A binder for this site has to satisfy two kinds of surface at once. One part is greasy and aromatic, formed by strands and a neighbouring helix, and it rewards close-fitting, largely uncharged side chains. The other is a loop region crowded with acids and bases, where a charge that suits one neighbour may repel the next. The target is a phage protein, and the binder is an antibody Fv with a heavy (VH) and a light (VL) variable domain. Both the structures and the changes in binding described here are computed by a model; none has been measured.

Target: MQVIKIEYEVTDHKLGGNYHFTEIAANVDAAVAYLEKNFTGLVDVTTDTVDYSDNPPVRVYHHTKERVDEDGDWDYPRETKIELYFEEVIE

Starting design: VH: EVKLLESGPGLVQPSQTLSLTCTVSGFPSPLYYDSWVRQPPGKGLEWIAAIYFNGKTEYNSALKSRLSINRDTSKSQVFLKMNSLQTEDTAIYFCTRTNLESDVSYWGPGTMVTVSS VL: DIQMTQSPPSLSASLGDKVTITCQASQDIYKDLAWYQQKPGKAPRQLIRYASDSDLGTPSRFSGSGSGRDFSFSISNVASEDIASYYCLQDLHGYTFGAGTKLEIK

Folding the sequences together gives this model.
Amino acid sequence: MQVIKIEYEVTDHKLGGNYHFTEIAANVDAAVAYLEKNFTGLVDVTTDTVDYSDNPPVRVYHHTKERVDEDGDWDYPRETKIELYFEEVIE
Amino acid sequence: EVKLLESGPGLVQPSQTLSLTCTVSGFPSPLYYDSWVRQPPGKGLEWIAAIYFNGKTEYNSALKSRLSINRDTSKSQVFLKMNSLQTEDTAIYFCTRTNLESDVSYWGPGTMVTVSS
Amino acid sequence: DIQMTQSPPSLSASLGDKVTITCQASQDIYKDLAWYQQKPGKAPRQLIRYASDSDLGTPSRFSGSGSGRDFSFSISNVASEDIASYYCLQDLHGYTFGAGTKLEIK
């Protein structure tokens, strides 16, 4: 059975680090719907990404949550990179 | 359709330890934090503690010595422990989940805790 | 801890009035502030997040503004269903509610 592995890489100064974690979706359409519900302004960068691995991602997204101070300057951005992979599951 | 439900003992005696459980269901965000908030009868809201998706915790400094927040992510549960209860700890206790990307917060209906002899 | 000074503690308004509630933070909290409504006997409901962004289903007569240390929440065209207590919450870190503002009609 083939599913979609969603891999996240989050950089967040408020949380003090860079974090990796994963989720599973039934298929690409389900993964995309889930991401669009949870992230406003996702940028699809799949065609801009070069990947030489044996299992390149099906989709690559970037998201930035911007925080600004009183003068409109950037202060606490959270950057999220999201990669979708086909994954085989033994039934 | 995120749903939160608190459960707790209802009536407890002074000096005992409060244990509360929040169960979260629905389609959760990958980036979130959960909080406990209390409200004494007729009074305002008081934030108590939070736990983030990465396990980081924060506590109300006035209560910190008596508090512990923990979670079981596999069961989507958040726990609050408060030691050395006094009658002033009588309140409705709410759990919340906040989506870190949208800042949308979801609240449970609250559970009443009465600390009385 | 970040202190939040909310005023006024209570308001009495006529139907159709515009009212304004303020919160002042003891330090710069950028735009990390939310506004909550709590009707008697109910759980709090988030109306405004990130200082000025309305939640889904928030009536357009509710608005928030501000950044840094000084924040305002306004209700235009006050209606009877707006009888509630209103709270600000700083959510930068260590989360702090303002003391609340009770709105009454007439």

Residues are numbered sequentially along each chain as shown. In the starting model, VH covers the target's Val10, Leu15, Tyr19 and Phe21 and reaches Asn38, His63, Lys65 and Arg78, while VL faces the charged stretch from Lys65 to Asp69.

Step 1 makes the edit VH K56Q. Lys56, in CDR-H2, lies against the target's Leu15, close to Lys14. The K56Q variant is built from the starting design, the first running best. Toward the target, it is predicted to be the stronger binder, and the edit is carried forward. Gln56 keeps the contact with Leu15, and elsewhere a backbone hydrogen bond from VH Leu100 to Lys65 is lost. The contacts alone do not explain the gain; removing a positive charge near Lys14 may contribute.

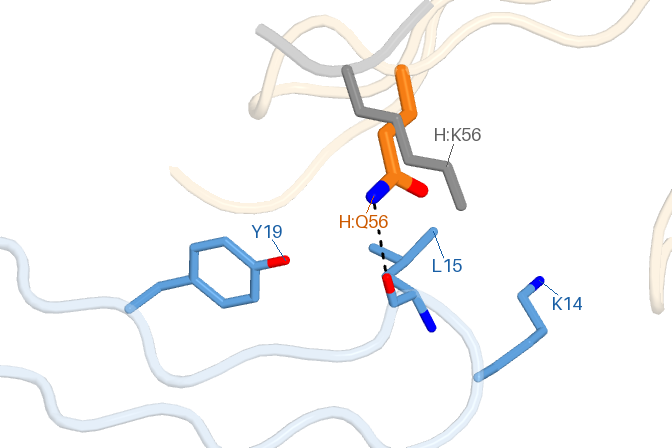
Close-up of VH K56Q with the target's Lys14, Leu15 and Tyr19; the old side chain is gray, the new one orange and the target residues blue. The close-ups each come from a single predicted structure, whose polar contacts are dashed; the description keeps to bonds found in a majority of the models.

Step 2 makes the edit VH Y52D. Tyr52, also in CDR-H2, hydrogen-bonds to the target's Lys14 and lies against Leu15. The Y52D variant's predicted grip on the target is far looser than before, so the running best stands. The model cannot place the altered interface with confidence. Asp could in principle attract Lys14, but it has no aromatic ring to cover Leu15, which probably matters more.

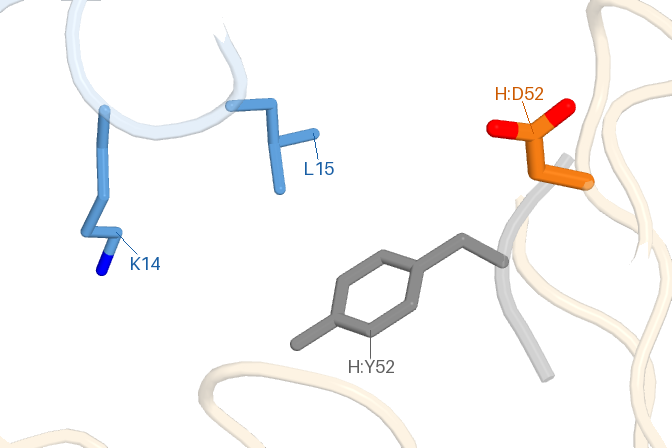
Close-up of VH Y52D with the target's Lys14 and Leu15.

Step 3 makes the edit VL D32F/Y50N. Asp32, in CDR-L1, forms salt bridges with the target's Lys65 and Arg67. Tyr50, in CDR-L2, covers Lys65 and hydrogen-bonds to the backbone of Glu66. Think of D32F/Y50N as a predicted downgrade to binding; the running best is kept. The pose shifts, Phe32 settles against Val68, and Asn50 has no lasting contact with the target. The loss of Tyr50's contacts is a likely contributor, though the two edits cannot be separated.

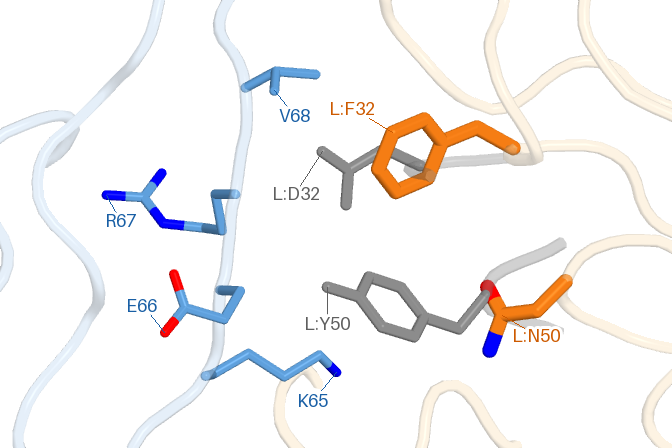
Close-up of VL D32F/Y50N with the target's Lys65, Glu66, Arg67 and Val68.

Step 4 makes the edit VH F53L/N99D/L100Q. Phe53 lies against the target's Leu15, Tyr19 and Phe21. In CDR-H3, Asn99 hydrogen-bonds to Asn38, and Leu100 reaches Arg78 through its backbone. Once the F53L/N99D/L100Q variant is considered, binding to the target is expected to decrease relative to the running best, which stays as it was. Leu53 no longer touches Leu15, and Asp99 holds no stable contact. Gln100 gains a hydrogen bond to Asp12 and keeps its backbone link to Arg78. The smaller, non-aromatic Leu53 may cover the greasy patch less well, but the edits came together.

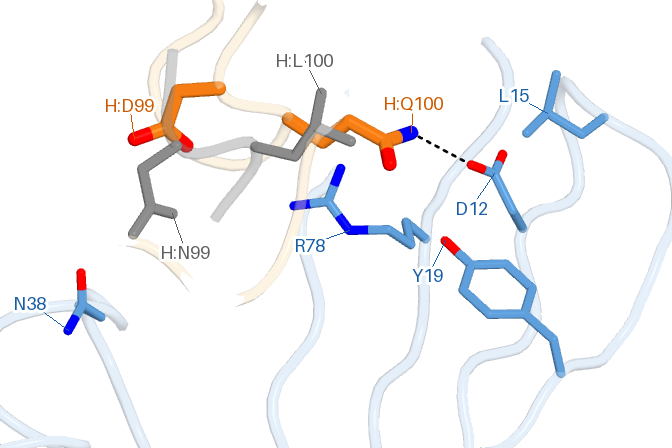
Close-up of VH N99D and L100Q with the target's Asp12, Leu15, Tyr19, Asn38 and Arg78.

Step 5 makes the edit VH N54R/N99S/S102G. Asn54 hydrogen-bonds to the target's Tyr19, and Asn99 to Asn38. Ser102 has only slight contact with Asn38, Phe39 and Thr40. Once N54R/N99S/S102G is in the sequence, predicted affinity is far lower, and the running best is unchanged. None of the three new residues can be placed with confidence. Arg54 is larger than Asn and charged, so it may fit poorly beside Tyr19, though no single edit can be blamed.

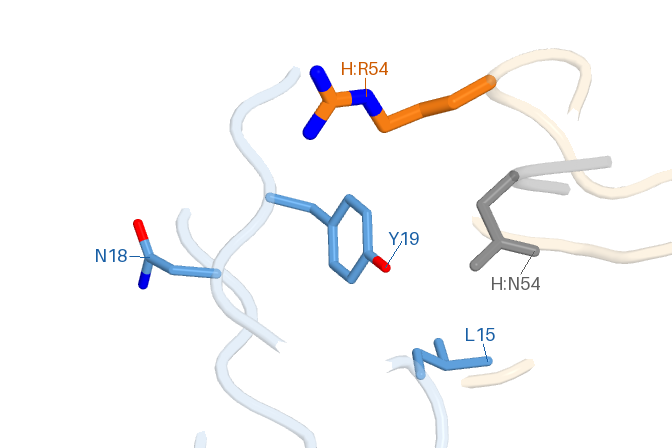
Close-up of VH N54R with the target's Leu15, Asn18 and Tyr19.

Step 6 makes the edit VH P30R/Y52K/F53W. Pro30, in CDR-H1, rests on the target's Tyr8 and Phe21. Tyr52 contacts Lys14 and Leu15, and Phe53 covers Leu15, Tyr19 and Phe21. The P30R/Y52K/F53W variant is built from the running best. Toward the target, it is predicted to be the weaker binder by a wide margin, and it is set aside. Again the model gives no reliable placement. Lys52 would bring a positive charge towards Lys14 while giving up the aromatic ring, a plausible part of the loss.

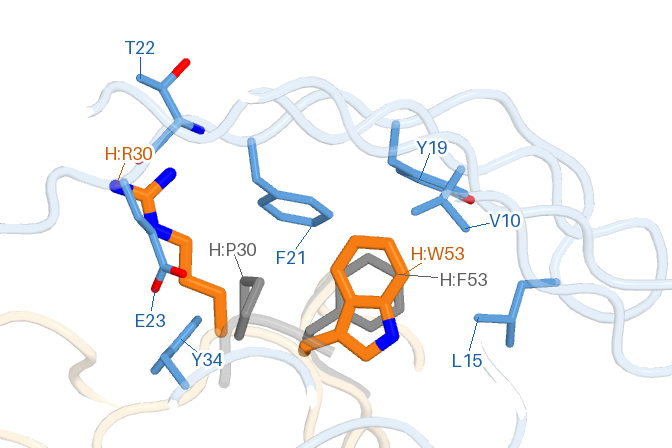
Close-up of VH P30R and F53W, the variant laid onto the earlier design's pose, with the target's Val10, Leu15, Tyr19, Phe21, Thr22, Glu23 and Tyr34.

Step 7 makes the edit VL D91V/L92I. Both residues sit in CDR-L3. Asp91 makes only slight contact with the target's Lys14, while Leu92 hydrogen-bonds to Lys14 through its backbone and lies against Arg67. The D91V/L92I variant's predicted grip on the target is looser than before, and the running best remains. Ile92 keeps the backbone bond but moves its side-chain contact to Val68, and Val91 touches nothing consistently. Some contacts to Glu66 and Glu70 appear as others are lost, and the balance does not explain the result.

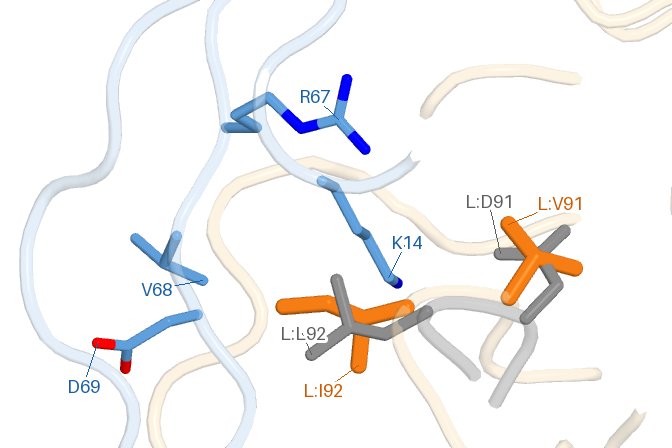
Close-up of VL D91V/L92I with the target's Lys14, Arg67, Val68 and Asp69.

Step 8 makes the edit VH L31M/S102R. Leu31, in CDR-H1, lies against the target's Val10 and Phe21, and Ser102 lightly meets Asn38, Phe39 and Thr40. Think of L31M/S102R as a predicted downgrade to binding; it is not carried forward. Met31 exchanges Phe21 for Tyr19. Arg102 forms a salt bridge with Glu23, hydrogen-bonds to Tyr34 and covers Asn38 and Phe39. These look like gains, so the contacts do not explain the loss, although the pose shifts to accommodate them.

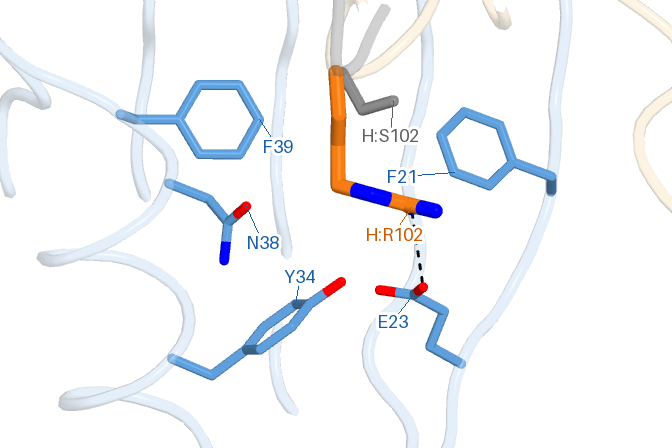
Close-up of VH S102R, the old binder laid onto the new pose, with the target's Phe21, Glu23, Tyr34, Asn38 and Phe39.

Step 9 makes the edit VH S102T/VL D32Y. Ser102 has the same slight contacts as before, and Asp32 bridges the target's Lys65 and Arg67. Once the S102T/D32Y variant is considered, binding to the target is expected to increase greatly relative to the running best, and both edits are carried forward. Thr102 now rests firmly on Asn38 and Phe39. Tyr32 gives up the salt bridges, lies against Arg67 and Val68, and hydrogen-bonds to the backbone of Val68. A side chain both aromatic and polar may suit this mixed surface better than a bare charge, but the two edits share the credit.

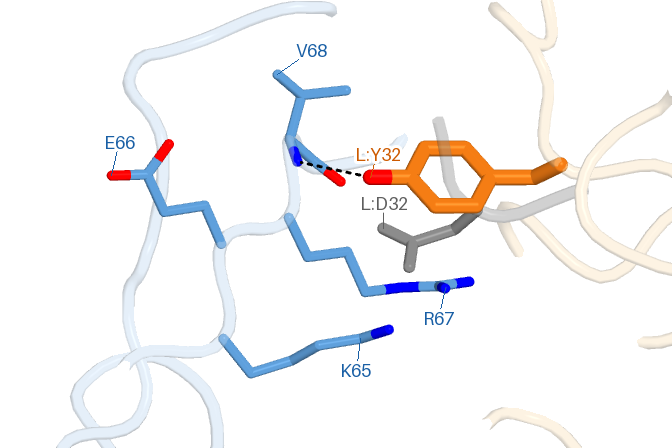
Close-up of VL D32Y with the target's Lys65, Glu66, Arg67 and Val68.

Step 10 makes the edit VH E101D/VL Y32R. Glu101, in CDR-H3, forms a salt bridge with the target's Arg78, hydrogen-bonds to His63 and covers Phe39. Tyr32 has the contacts just described. Once E101D/Y32R is in the sequence, predicted affinity is far lower, and the running best stays. The shorter Asp101 keeps the salt bridge but loses the hydrogen bond to His63. Arg32 brings a positive charge close to Lys65, and that repulsion is a likely contributor.

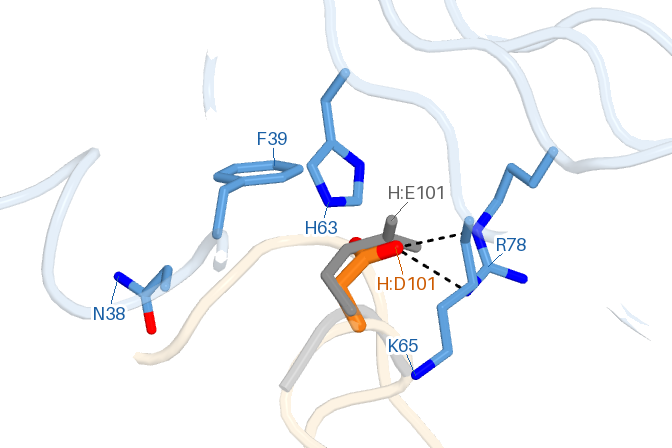
Close-up of VH E101D with the target's Asn38, Phe39, His63, Lys65 and Arg78.

Step 11 makes the edit VH Y52V/E101V/VL Y32L. Tyr52 lies against the target's Leu15, Glu101 binds Arg78 and His63, and Tyr32 covers Arg67 and Val68. The Y52V/E101V/Y32L variant is built from the running best. Toward the target, it is predicted to be by far the weaker binder, and it is dropped. Val52 loses its contact, Val101 touches only Phe21 and Phe39, and Leu32 just grazes Lys65. Replacing Glu101 with an uncharged residue removes the partner of Arg78, one probable cause among three.

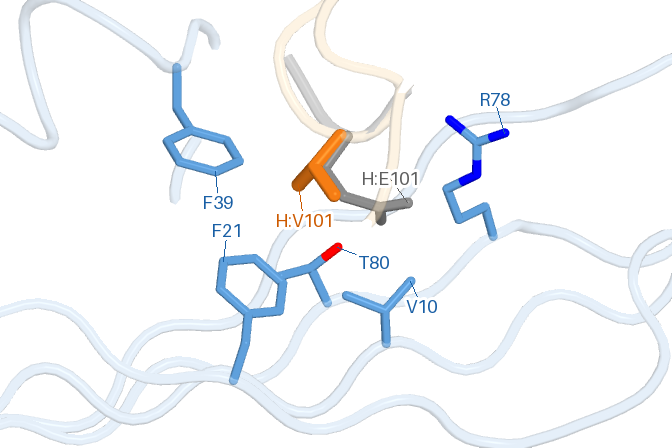
Close-up of VH E101V, the old binder laid onto the new pose, with the target's Val10, Phe21, Phe39, Arg78 and Thr80.

Step 12 makes the edit VH S29R/Y106E/VL Y30N. Ser29 rests on the target's Asn38, Tyr106 is only marginally near Lys37, and Tyr30 covers Val68 and Gly72. The S29R/Y106E/Y30N variant's predicted grip on the target is no tighter or looser than before, so the running best is retained. Arg29 gains a salt bridge with Glu23 and a hydrogen bond to Tyr34, Asn30 moves to Trp74, and Glu106 finds no stable partner. Contacts lost by Pro30, Leu31 and Phe53 may offset the gains.

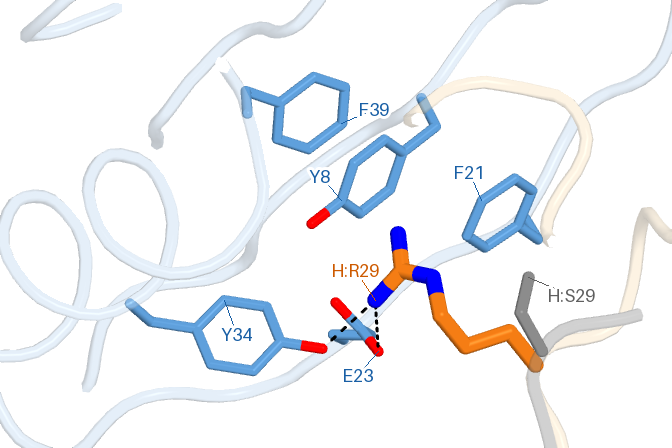
Close-up of VH S29R, the old binder laid onto the new pose, with the target's Tyr8, Phe21, Glu23, Tyr34 and Phe39.

Step 13 makes the edit VL Q27H/D91S/L92N. Gln27 lightly meets the target's Glu70. Asp91 and Leu92 both hydrogen-bond to Arg67 through their backbones, and Leu92 also lies against Asp69 and Glu70. Think of Q27H/D91S/L92N as a predicted upgrade to binding; all three edits are carried forward. His27 makes fuller contact with Glu70, while Ser91 has no lasting contact and Asn92 only slight ones. His27's ring may suit Glu70 better, but this step does not isolate it.

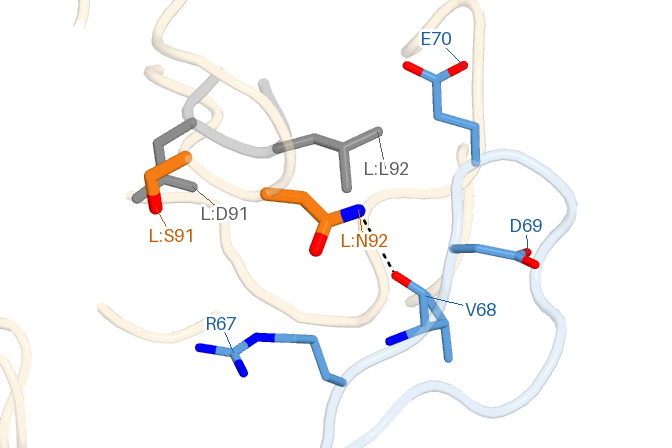
Close-up of VL D91S/L92N with the target's Arg67, Val68, Asp69 and Glu70.

Step 14 makes the edit VH F27L/S29P/VL Y30W. Phe27 has no stable target contact, Ser29 rests on the target's Asn38, and Tyr30 covers Glu66 and Val68. Once the F27L/S29P/Y30W variant is considered, binding to the target is expected to increase relative to the running best, and the edits are carried forward. Leu27 now meets Tyr34, Pro29 makes only light contact, and neighbouring Pro30 gains Tyr34, Asn38 and Phe39. Trp30 keeps both earlier contacts and adds Trp74. Its larger aromatic surface probably helps, alongside the CDR-H1 changes.

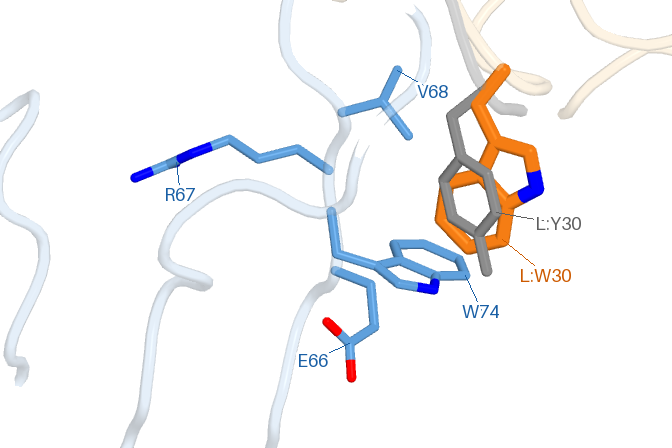
Close-up of VL Y30W with the target's Glu66, Arg67, Val68 and Trp74.

Step 15 makes the edit VL H27Q, alone. His27 lies against the target's Glu70. Once H27Q is in the sequence, predicted affinity is lower, and the running best keeps His27. Gln27 still touches Glu70 and even hydrogen-bonds to its backbone, but neighbouring Asp28 loses its backbone-to-backbone hydrogen bond with the same residue. That loss may outweigh the gain.

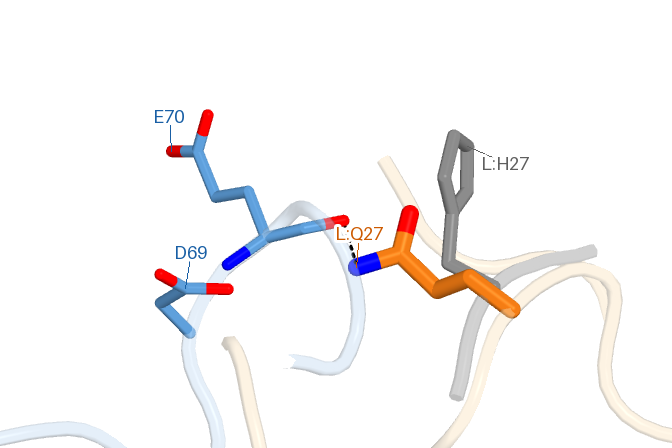
Close-up of VL H27Q with the target's Asp69 and Glu70.

The overall best is therefore the step 14 variant, predicted to bind far more strongly than the starting design.

Final design: VH: EVKLLESGPGLVQPSQTLSLTCTVSGLPPPLYYDSWVRQPPGKGLEWIAAIYFNGQTEYNSALKSRLSINRDTSKSQVFLKMNSLQTEDTAIYFCTRTNLETDVSYWGPGTMVTVSS VL: DIQMTQSPPSLSASLGDKVTITCQASHDIWKYLAWYQQKPGKAPRQLIRYASDSDLGTPSRFSGSGSGRDFSFSISNVASEDIASYYCLQSNHGYTFGAGTKLEIK

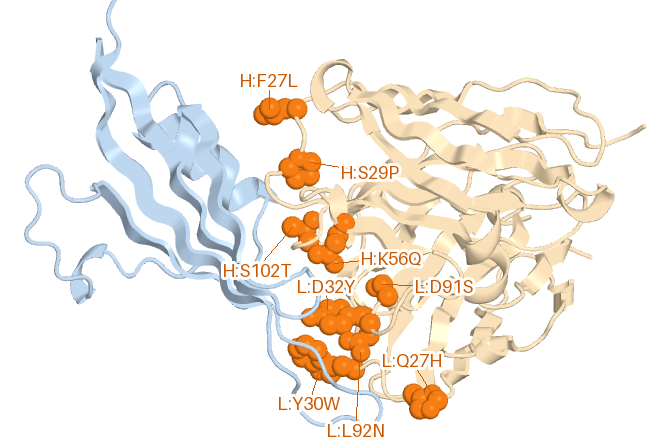
The whole final complex, with the target pale blue, the binder pale orange and the side chains that differ from the start shown as orange spheres.

The predictions favor a binder that treats the two surfaces differently. Against the greasy patch, VH position 52 needs an aromatic side chain: Tyr covers Leu15, and Asp alone is costly, while Lys and Val fail in combinations. Phe53 and Pro30 also appear worth keeping, though their replacements were never tested alone. At VH 56, uncharged Gln is favored over Lys. In CDR-H3, Glu101 pairs with Arg78 and His63, and variants with Asp or Val there fare far worse, each with other changes. Thr102 suits Asn38 and Phe39, and Asn99 is best left alone, with the same reservation about combined edits.

On the charged side, VL 32 favors Tyr; Arg invites repulsion from Lys65, and Asp, Phe and Leu appear only in weaker designs. Tyr50 is best kept, Trp30 offers broad aromatic cover, and His27 is supported by its own single reversal. What to avoid is extra positive charge near Lys14 or Lys65, loss of the aromatic ring at VH 52, and the assumption that a new salt bridge or hydrogen bond must improve binding.